The target was a protein of the type 1 periplasmic binding fold superfamily, from Eudoraea. Its site lay along a beta strand that mixes hydrophobic and acidic side chains, and the binder was a minibinder of 71 residues. Every structure and change in binding described here was predicted by a computational model, and none was observed experimentally.

The target's sequence was: MKKAPFYLLFIALTILSSCGKDDNIEPTGVNEIIVDELAYNLTAVNGSGITGIATLTRDSNDNTTILIQLENTNTEEHPAYVRFNSAAEGGPIAITLEPCTCAVSTTVVTQLDDGTPIDFDKLLNLDGHVSIQDSPSNPAVVSAVDIGINAN

The starting binder was: QPTRILRYLFPDGTPVAIEIAYDKRPISVEPVYSDPERGIYRLIVRFANGDVELYENRNGESSLLEVLKPQ

The two are predicted to dock like this:
Amino acid sequence: MKKAPFYLLFIALTILSSCGKDDNIEPTGVNEIIVDELAYNLTAVNGSGITGIATLTRDSNDNTTILIQLENTNTEEHPAYVRFNSAAEGGPIAITLEPCTCAVSTTVVTQLDDGTPIDFDKLLNLDGHVSIQDSPSNPAVVSAVDIGINAN
Amino acid sequence: QPTRILRYLFPDGTPVAIEIAYDKRPISVEPVYSDPERGIYRLIVRFANGDVELYENRNGESSLLEVLKPQ
Repeated sequence: MKKAPFYLLFIALTILSSCGKDDNIEPTGVNEIIVDELAYNLTAVNGSGITGIATLTRDSNDNTTILIQLENTNTEEHPAYVRFNSAAEGGPIAITLEPCTCAVSTTVVTQLDDGTPIDFDKLLNLDGHVSIQDSPSNPAVVSAVDIGINAN
Repeated sequence: QPTRILRYLFPDGTPVAIEIAYDKRPISVEPVYSDPERGIYRLIVRFANGDVELYENRNGESSLLEVLKPQ
């Protein structure tokens, strides 16, 4: 089933010239900017009704961003995390994300909270999930989605 | 399930998106056709697993046109 693309170019592409290396073994027809993104559907938890999309993006400079866009929620602050393990299992915090404010959060990711470096490819292999809490004073999970090895 | 989007900037400045399989890592893109007046763009994607596929974006809609088989 094919849907209208929902990528809709919110990503500010940094246009880079071809790699600074002189190309003497270049593959056929390559030398272009590639942006790679994965969109995960957040599912409401505990009857919250709060859904959304978590988008993991690797830009052409190998920078990694996690964008969260929530639906069916108010403008209050929702703490956001990547946690280890599946959403069903639950787990400790792997990465503290920018809280969702006015239903949106954008986090540039370079390391786990413990300082371990992480990039886009490592996120794709992480045993983890995205977890959105109700408020700074109420840690109940309102929306979540498995990522990495837990995404099927 | 997650949706994977590959974005490529065509020489005319148009960003073009295609939807690819979640479990396939793209390693290179080759633009092979562009018709800005009709909004049609085609590109070949090479994947880490060796797959090579021809994609089209027609007025914002992505489709796989052909699975190319390396000789």

At the outset, the binder's first strand paired with the target's, with backbone hydrogen bonds from binder Thr3, Ile5 and Arg7 to target Ala39, Glu37 and Val35, respectively. Binder Arg4 formed a salt bridge with target Asp36, and binder Arg7 another with target Glu37. Each variant made replacements in the best binder so far, which we will call the template.

The first variant carried Phe10Ala, at a first-strand position with no steady target contact. It was predicted to improve binding and became the template. The alanine made no lasting contact either, but the binder shifted on the target. Removing the bulky ring may have let it settle differently, though no particular contact explained the gain.

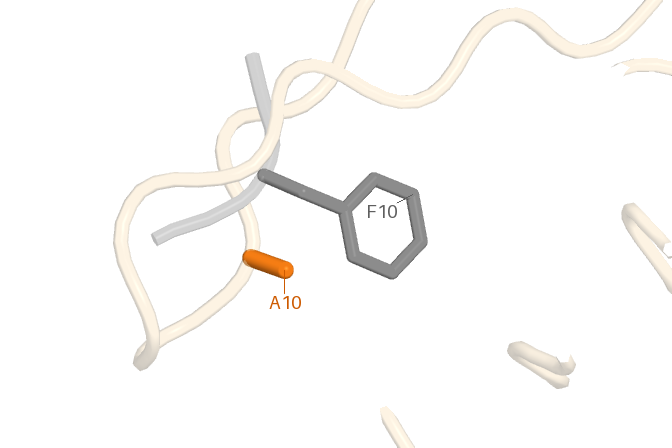
Phe10Ala is shown with the old side chain in gray and the new in orange; target residues, blue in close-ups, are too distant to appear here. These views use one predicted model apiece and draw its polar contacts as dashes; a bond that most other predictions lack is treated as absent in the text.

Next came Arg7Leu with Glu19Asn. Besides forming its salt bridge, the arginine lay against target Val35 and Glu37, while the glutamate only grazed target Lys3. Predicted affinity was far lower, and the binder could not be placed reliably. Leucine cannot pair with a carboxylate, so loss of the salt bridge was a plausible cause, although the two replacements were not separated.

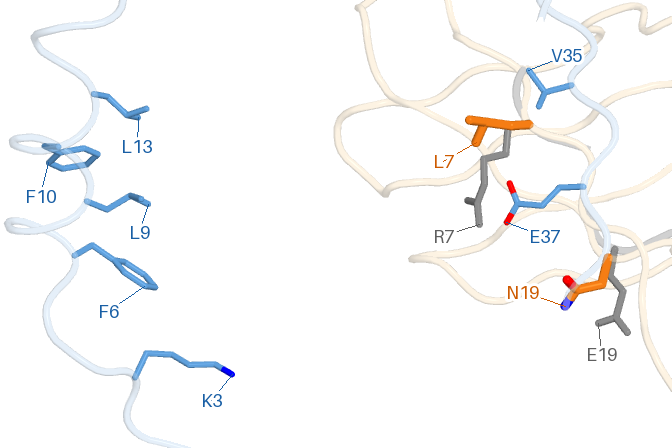
Arg7Leu and Glu19Asn are shown with target residues including Lys3, Val35 and Glu37.

Tyr8Arg and Tyr22Leu replaced two binder tyrosines, the first brushing target Val30 and the second resting on target Leu38. This variant was far inferior by the score. No dependable model of the complex emerged, so the contacts could not show whether the added charge or either missing ring was responsible.

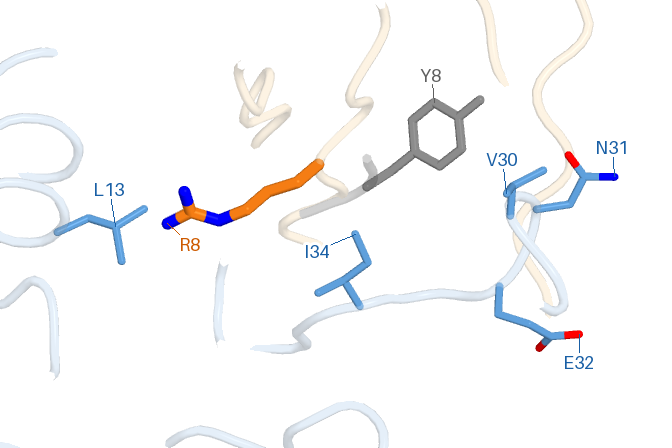
Tyr8Arg is laid onto the earlier design's pose, near target Val30, Asn31, Glu32 and Ile34.

Pro2Ile changed the loop just ahead of the binder's first strand, where the proline sat against target Leu38 and Tyr40. This single replacement was expected to reduce affinity greatly, and it left the binding arrangement uncertain. Since isoleucine is also hydrophobic, the patch probably favored something particular to proline, such as its compact ring or its restraint of the backbone.

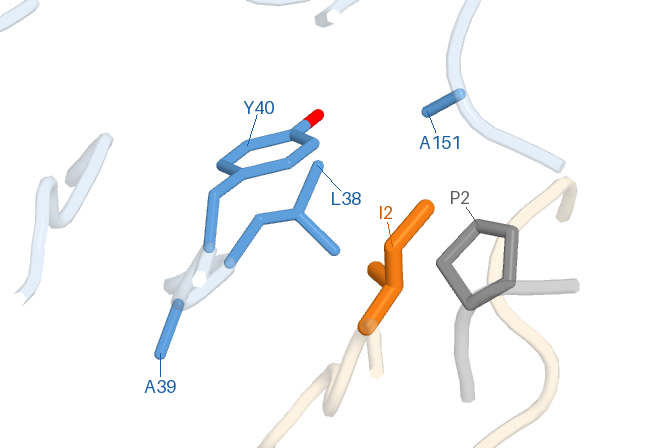
Pro2Ile appears beside target Leu38, Ala39, Tyr40 and Ala151.

Arg4Phe and Ile5His altered neighbors within the paired strand. The arginine bridged to target Asp36 and leaned on Leu38, and the isoleucine touched target Phe6, Leu9 and Glu37. The pair was predicted to impair binding severely, with no trustworthy placement of the binder. Removing a charge partner and making a hydrophobic strand residue more polar could each have contributed.

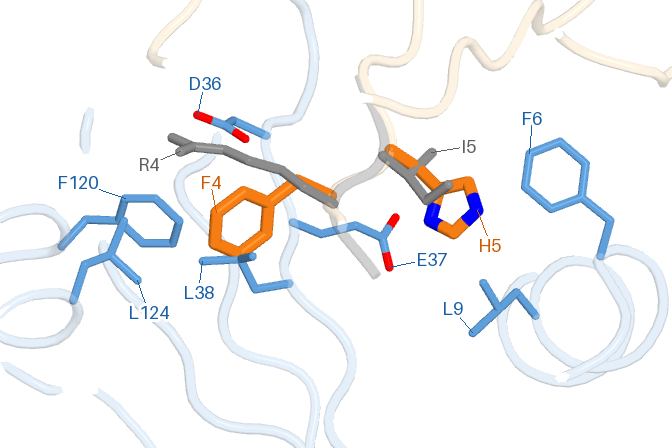
Arg4Phe and Ile5His are overlaid on the earlier pose, with target Phe6, Leu9, Asp36, Glu37 and Leu38.

Pro11Ala, in a binder loop, was combined with Ser28Glu, in the third strand. Neither old residue touched the target consistently. The variant was superior by the score, and both replacements were carried forward. The binder shifted, bringing its Glu28 against target Asn31 and its Leu6 against target Asp36, while its Ala11 stayed free. Binder Tyr22 and Pro26 lost their packing on target Leu38 and Asp36, and binder Arg25 moved away from the like charge of target Arg58. New packing, less repulsion or a freer loop might have accounted for the gain.

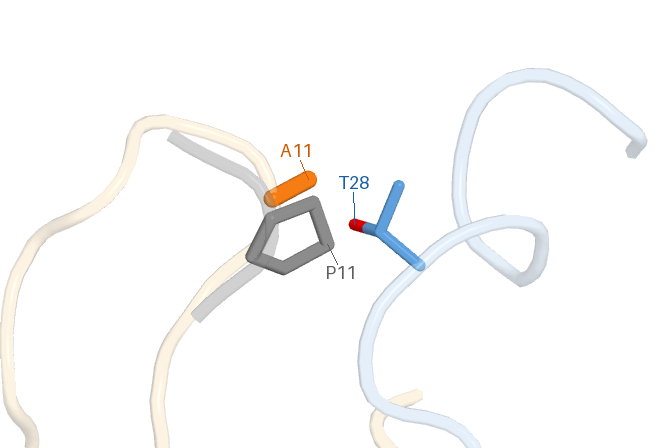
Pro11Ala is shown near target Thr28, with the old binder laid onto the new pose.

Ile18Leu, Ile20Val and Pro70Lys followed, the first in the binder's second strand and the others in loops, all without steady target contact. Predicted affinity was higher, and this became the template. The new side chains also stayed off the target, so the contacts did not explain the result.

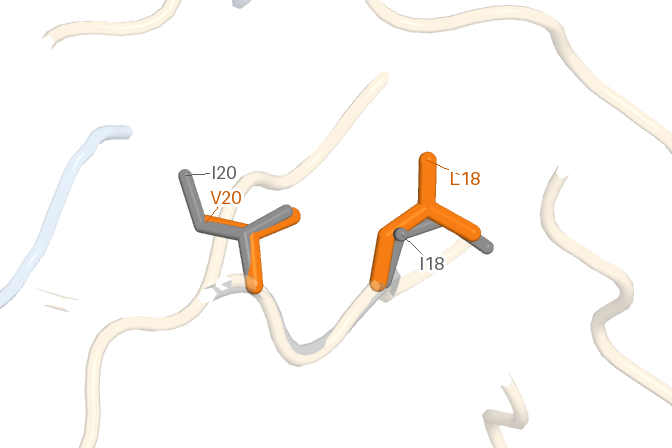
Ile18Leu and Ile20Val are shown with the old binder laid onto the new pose and no target residue in range.

Another variant joined Leu6Ile, Arg7Ile and Glu28Thr. In the template, the leucine lay against target Ile33 and Asp36, the arginine touched target Val35 and bridged to Glu37, and the glutamate no longer held a steady contact. The combination was expected to reduce affinity sharply. Binder Ile6 kept the same partners, and binder Ile7 retained the backbone bonds to target Ile34 and Val35 and packed against both, but the salt bridge was gone. In the shifted pose, binder Thr28 skimmed target Asn31 and Ile33, and binder Tyr8 lost its packing on target Asn31. Like the Arg7Leu variant, this suggested, without isolating it, that hydrophobic packing was a poor substitute for the charge pair.

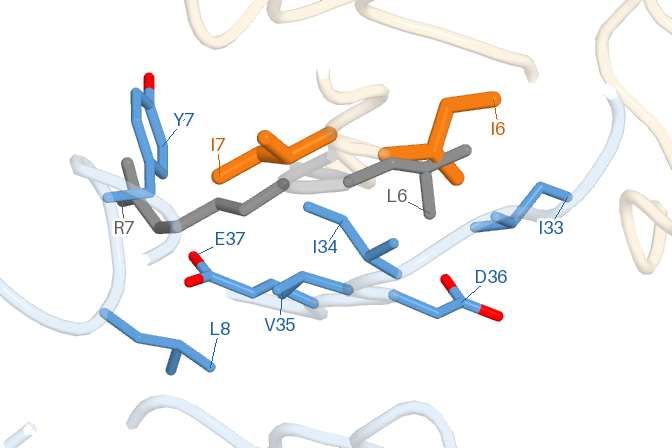
Arg7Ile and Leu6Ile are seen along the target strand from Ile33 to Glu37.

Gln1Trp came with Arg4Asn. The glutamine touched target Asn152 and hydrogen-bonded to its backbone, while the arginine still engaged target Asp36 and Leu38. By the score, the result was far inferior, and the binder had no well-defined position. Asparagine is short and neutral, so the loss of arginine's reach and charge was a reasonable suspect, though the terminal tryptophan may also have mattered.

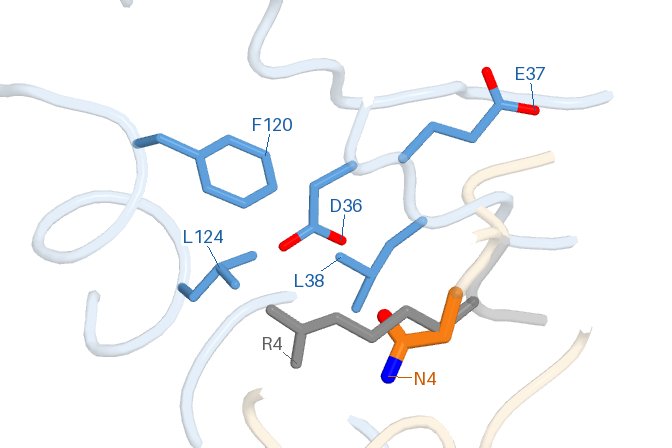
Arg4Asn is placed on the earlier pose, with target Asp36, Glu37, Leu38, Phe120 and Leu124.

Thr3Ile and Val29Ala changed a threonine whose backbone bonded to target Ala39 and a third-strand valine that rested on target Ile33. Together they were predicted to impair binding. The backbone bond survived, but the alanine now met target Ile34, and binder Tyr8 no longer packed against target Asn31. The smaller side chain may have covered the target's isoleucines less well.

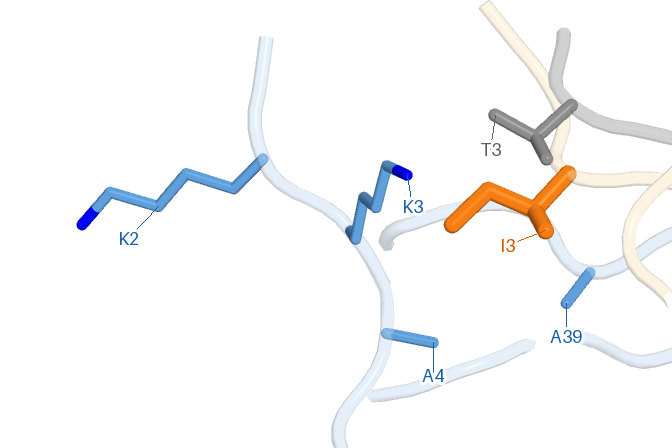
Thr3Ile is drawn with target Lys2, Lys3, Ala4 and Ala39.

Pro2Gln was paired with Leu6Ile. The proline nestled against target Leu38, Tyr40 and Ala151, and the leucine against target Ile33 and Asp36. Predicted affinity was much lower, and no reliable complex was obtained. A flexible, polar glutamine seemed a poor match for that largely hydrophobic patch, although the altered branching at binder position 6 could have shared the blame.

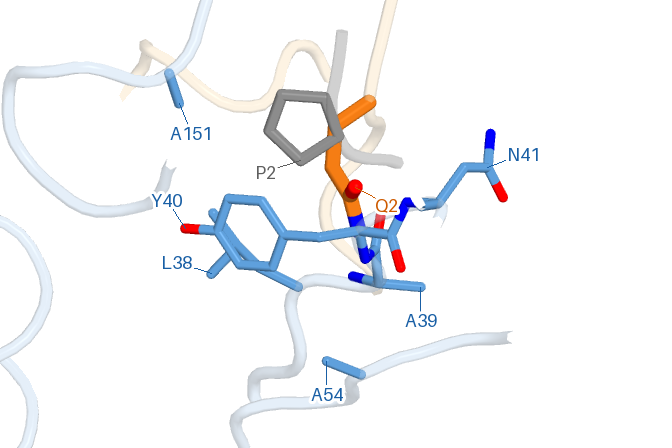
Pro2Gln is superimposed on the earlier pose, near target Leu38, Tyr40 and Ala151.

Ser63Arg put a long, charged side chain in the binder's sixth strand, where the serine had no regular contact with the target. Predicted affinity was about the same, and the template was kept. The arginine found no partner on the target either, which probably explained its lack of effect.

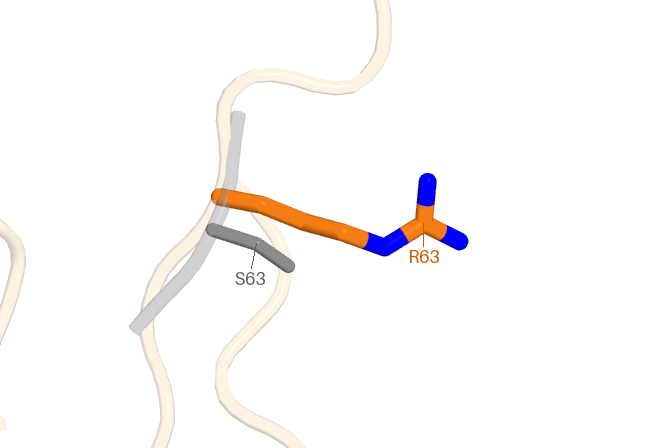
Ser63Arg is shown with no target residue near enough to draw.

Pro15Ile and Tyr22Pro removed one proline and introduced another. The old proline, in the binder's second strand, had no steady contact, and the loop tyrosine lightly touched target Leu38, Ala151 and Asn152. This variant was expected to enhance affinity and became the template. Binder Ile15 now packed against target Ile34, while binder Pro22 just grazed target Leu38. In addition, binder Leu9 gained contact with target Val30, and binder Ala11 a backbone hydrogen bond to target Asn31. Isoleucine suits both a strand and a hydrophobic neighbor, making it a plausible contributor, but a stiffer loop may have helped too.

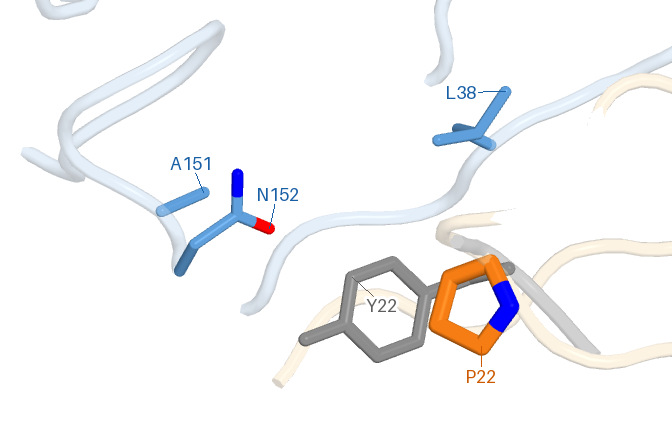
Tyr22Pro appears with target Leu38, Ala151 and Asn152.

Ile5Val, Leu6Phe and Ala10Gly all fell in the binder's first strand. The isoleucine lay against target Glu37, the leucine against target Asp36, and the alanine brushed target Val30 and Asn31. The variant was inferior by the score. The valine kept its backbone bond to target Glu37 but lost the packing, the phenylalanine added target Ile33, and the glycine's contacts stayed faint. Binder Pro26 also reached target Ile33, but binder Leu9 left target Val30, and binder Arg25 approached target Arg58. Lost packing, repulsion and glycine's flexibility may have outweighed the new contacts.

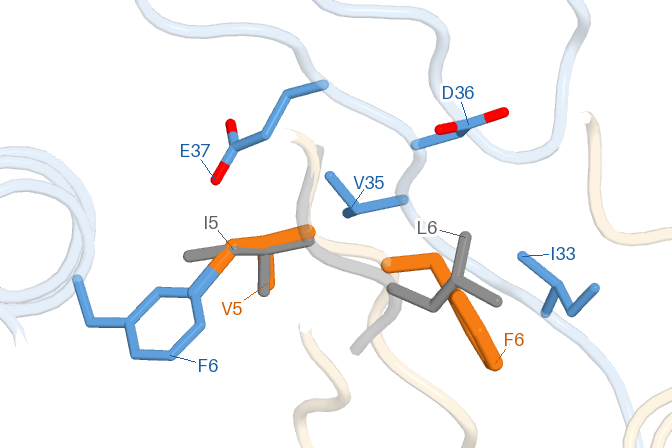
Ile5Val and Leu6Phe are shown near target Ile33, Asp36 and Glu37, with the old binder laid onto the new pose.

Thr3Ile and Val29Ala were then applied to the newer template, where the threonine still bonded to target Ala39 and the valine still touched target Ile33. Predicted affinity was again lower. This time both contacts persisted, and binder Pro26 gained one with target Asp36, so the contacts alone gave no clear reason for the decline.

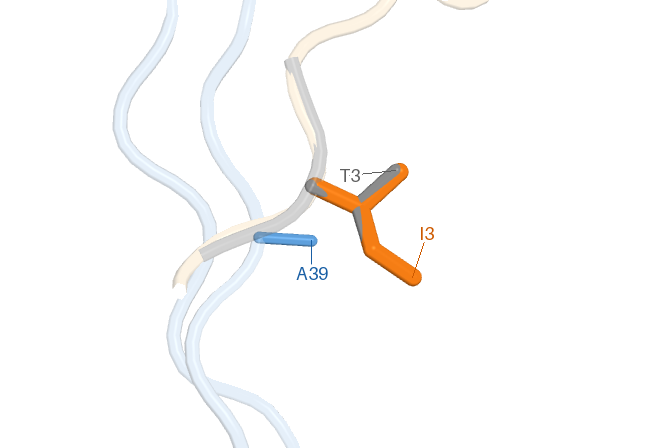
Thr3Ile is seen opposite target Ala39.

Pro2Trp, Leu9Tyr and Ala10Gln enlarged residues at both ends of the paired strand. The proline sat on target Leu38 and Tyr40. The leucine packed against target Gly29, Val30 and Ile34, with backbone bonds to Asn31 and Glu32, and the alanine skimmed target Val30 and Asn31. These replacements were predicted to impair binding greatly, and the binder could not be positioned with confidence. Crowding at either end was a possible cause.

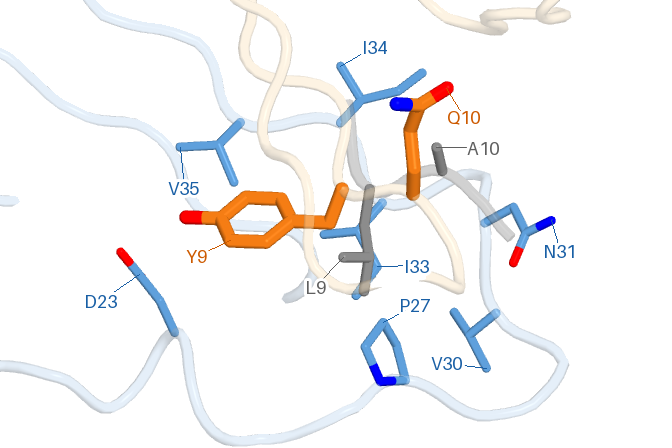
Leu9Tyr and Ala10Gln are drawn with target residues including Val30, Asn31, Ile33 and Ile34.

Val29Ala was tried alone, trimming the side chain that rested on target Ile33. It was expected to reduce affinity. The alanine still touched target Ile33, as binder Leu6 now did, while binder Arg25 drew near the positive charge of target Arg58. Valine's extra bulk probably gave a better hydrophobic fit, and its loss could have accounted for both earlier results with Thr3Ile.

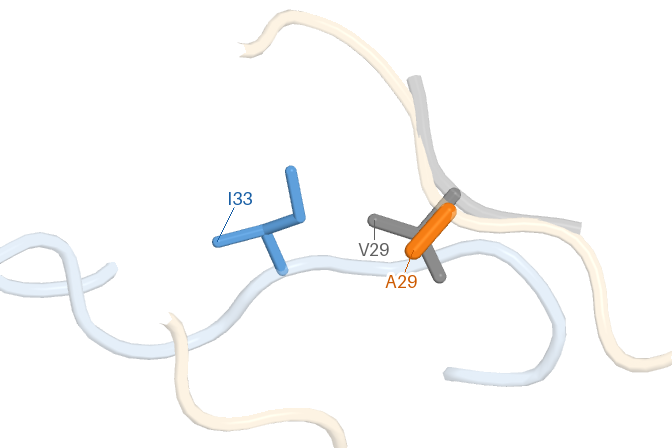
Val29Ala is shown beside target Ile33, with the old binder laid onto the new pose.

Thr3Ile was also combined with Ala21Asp. The threonine made its backbone bond to target Ala39, and the loop alanine had no stable contact. The variant was about equal by the score, so the template stood. The isoleucine preserved the bond and the aspartate stayed off the target, suggesting that binder position 3 worked mainly through its backbone.

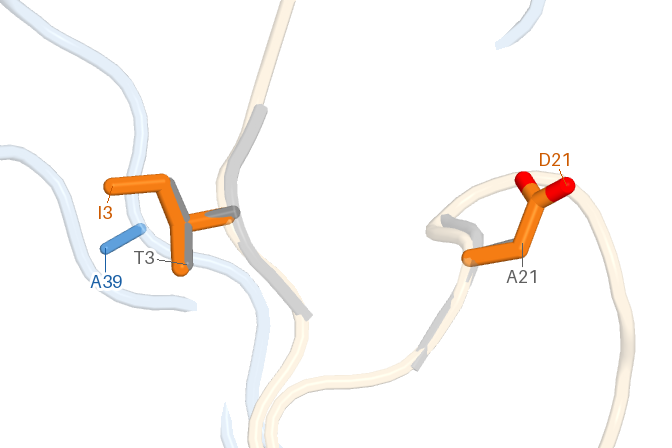
Thr3Ile and Ala21Asp appear with target Ala39.

The best design overall was therefore the template established by Pro15Ile and Tyr22Pro, which also carried Phe10Ala, Pro11Ala, Ile18Leu, Ile20Val, Ser28Glu and Pro70Lys. Its predicted affinity was far higher than that of the starting binder, and its interface was modelled with confidence.

Its sequence was: QPTRILRYLAADGTIVALEVAPDKRPIEVEPVYSDPERGIYRLIVRFANGDVELYENRNGESSLLEVLKKQ

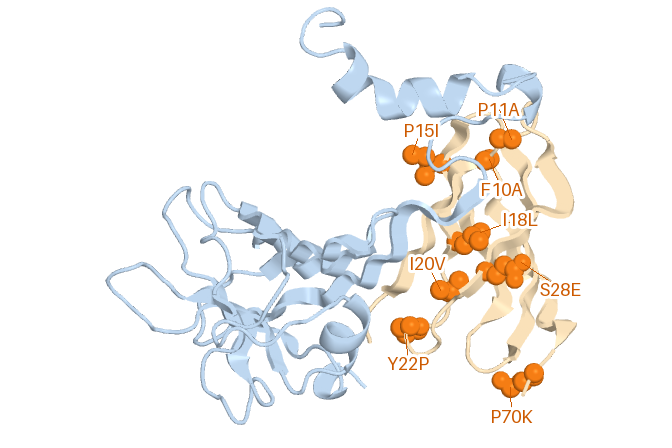
The whole final complex is shown with the target in pale blue, the binder in pale orange and side chains that differ from the start as orange spheres.

What the predictions favored against this target was a long strand pairing, with binder Thr3, Ile5, Arg7 and Leu9 bonding to the target backbone between Asn31 and Ala39. They favored arginines at binder positions 4 and 7 to meet target Asp36 and Glu37, and a proline at position 2 against target Leu38 and Tyr40. Medium-sized aliphatic side chains supplied much of the remaining contact: binder Ile5 and Leu6 against the two acidic residues, binder Leu9 and Ile15 on target Ile34, and binder Val29 on target Ile33. Binder Tyr8 added packing and a hydrogen bond at target Asn31. Alanine was preferred to phenylalanine at binder position 10, and position 3 appeared to accept either threonine or isoleucine.

The clearest things to avoid, each tested alone, were exchanging binder Pro2 for isoleucine and shrinking binder Val29 to alanine. The predictions also went strongly against every variant that removed either interface arginine or replaced binder Tyr8 or Leu9, though those replacements always came with others. Every predicted gain came from changing residues that had little or no target contact, while leaving the established side chains of the paired strand in place.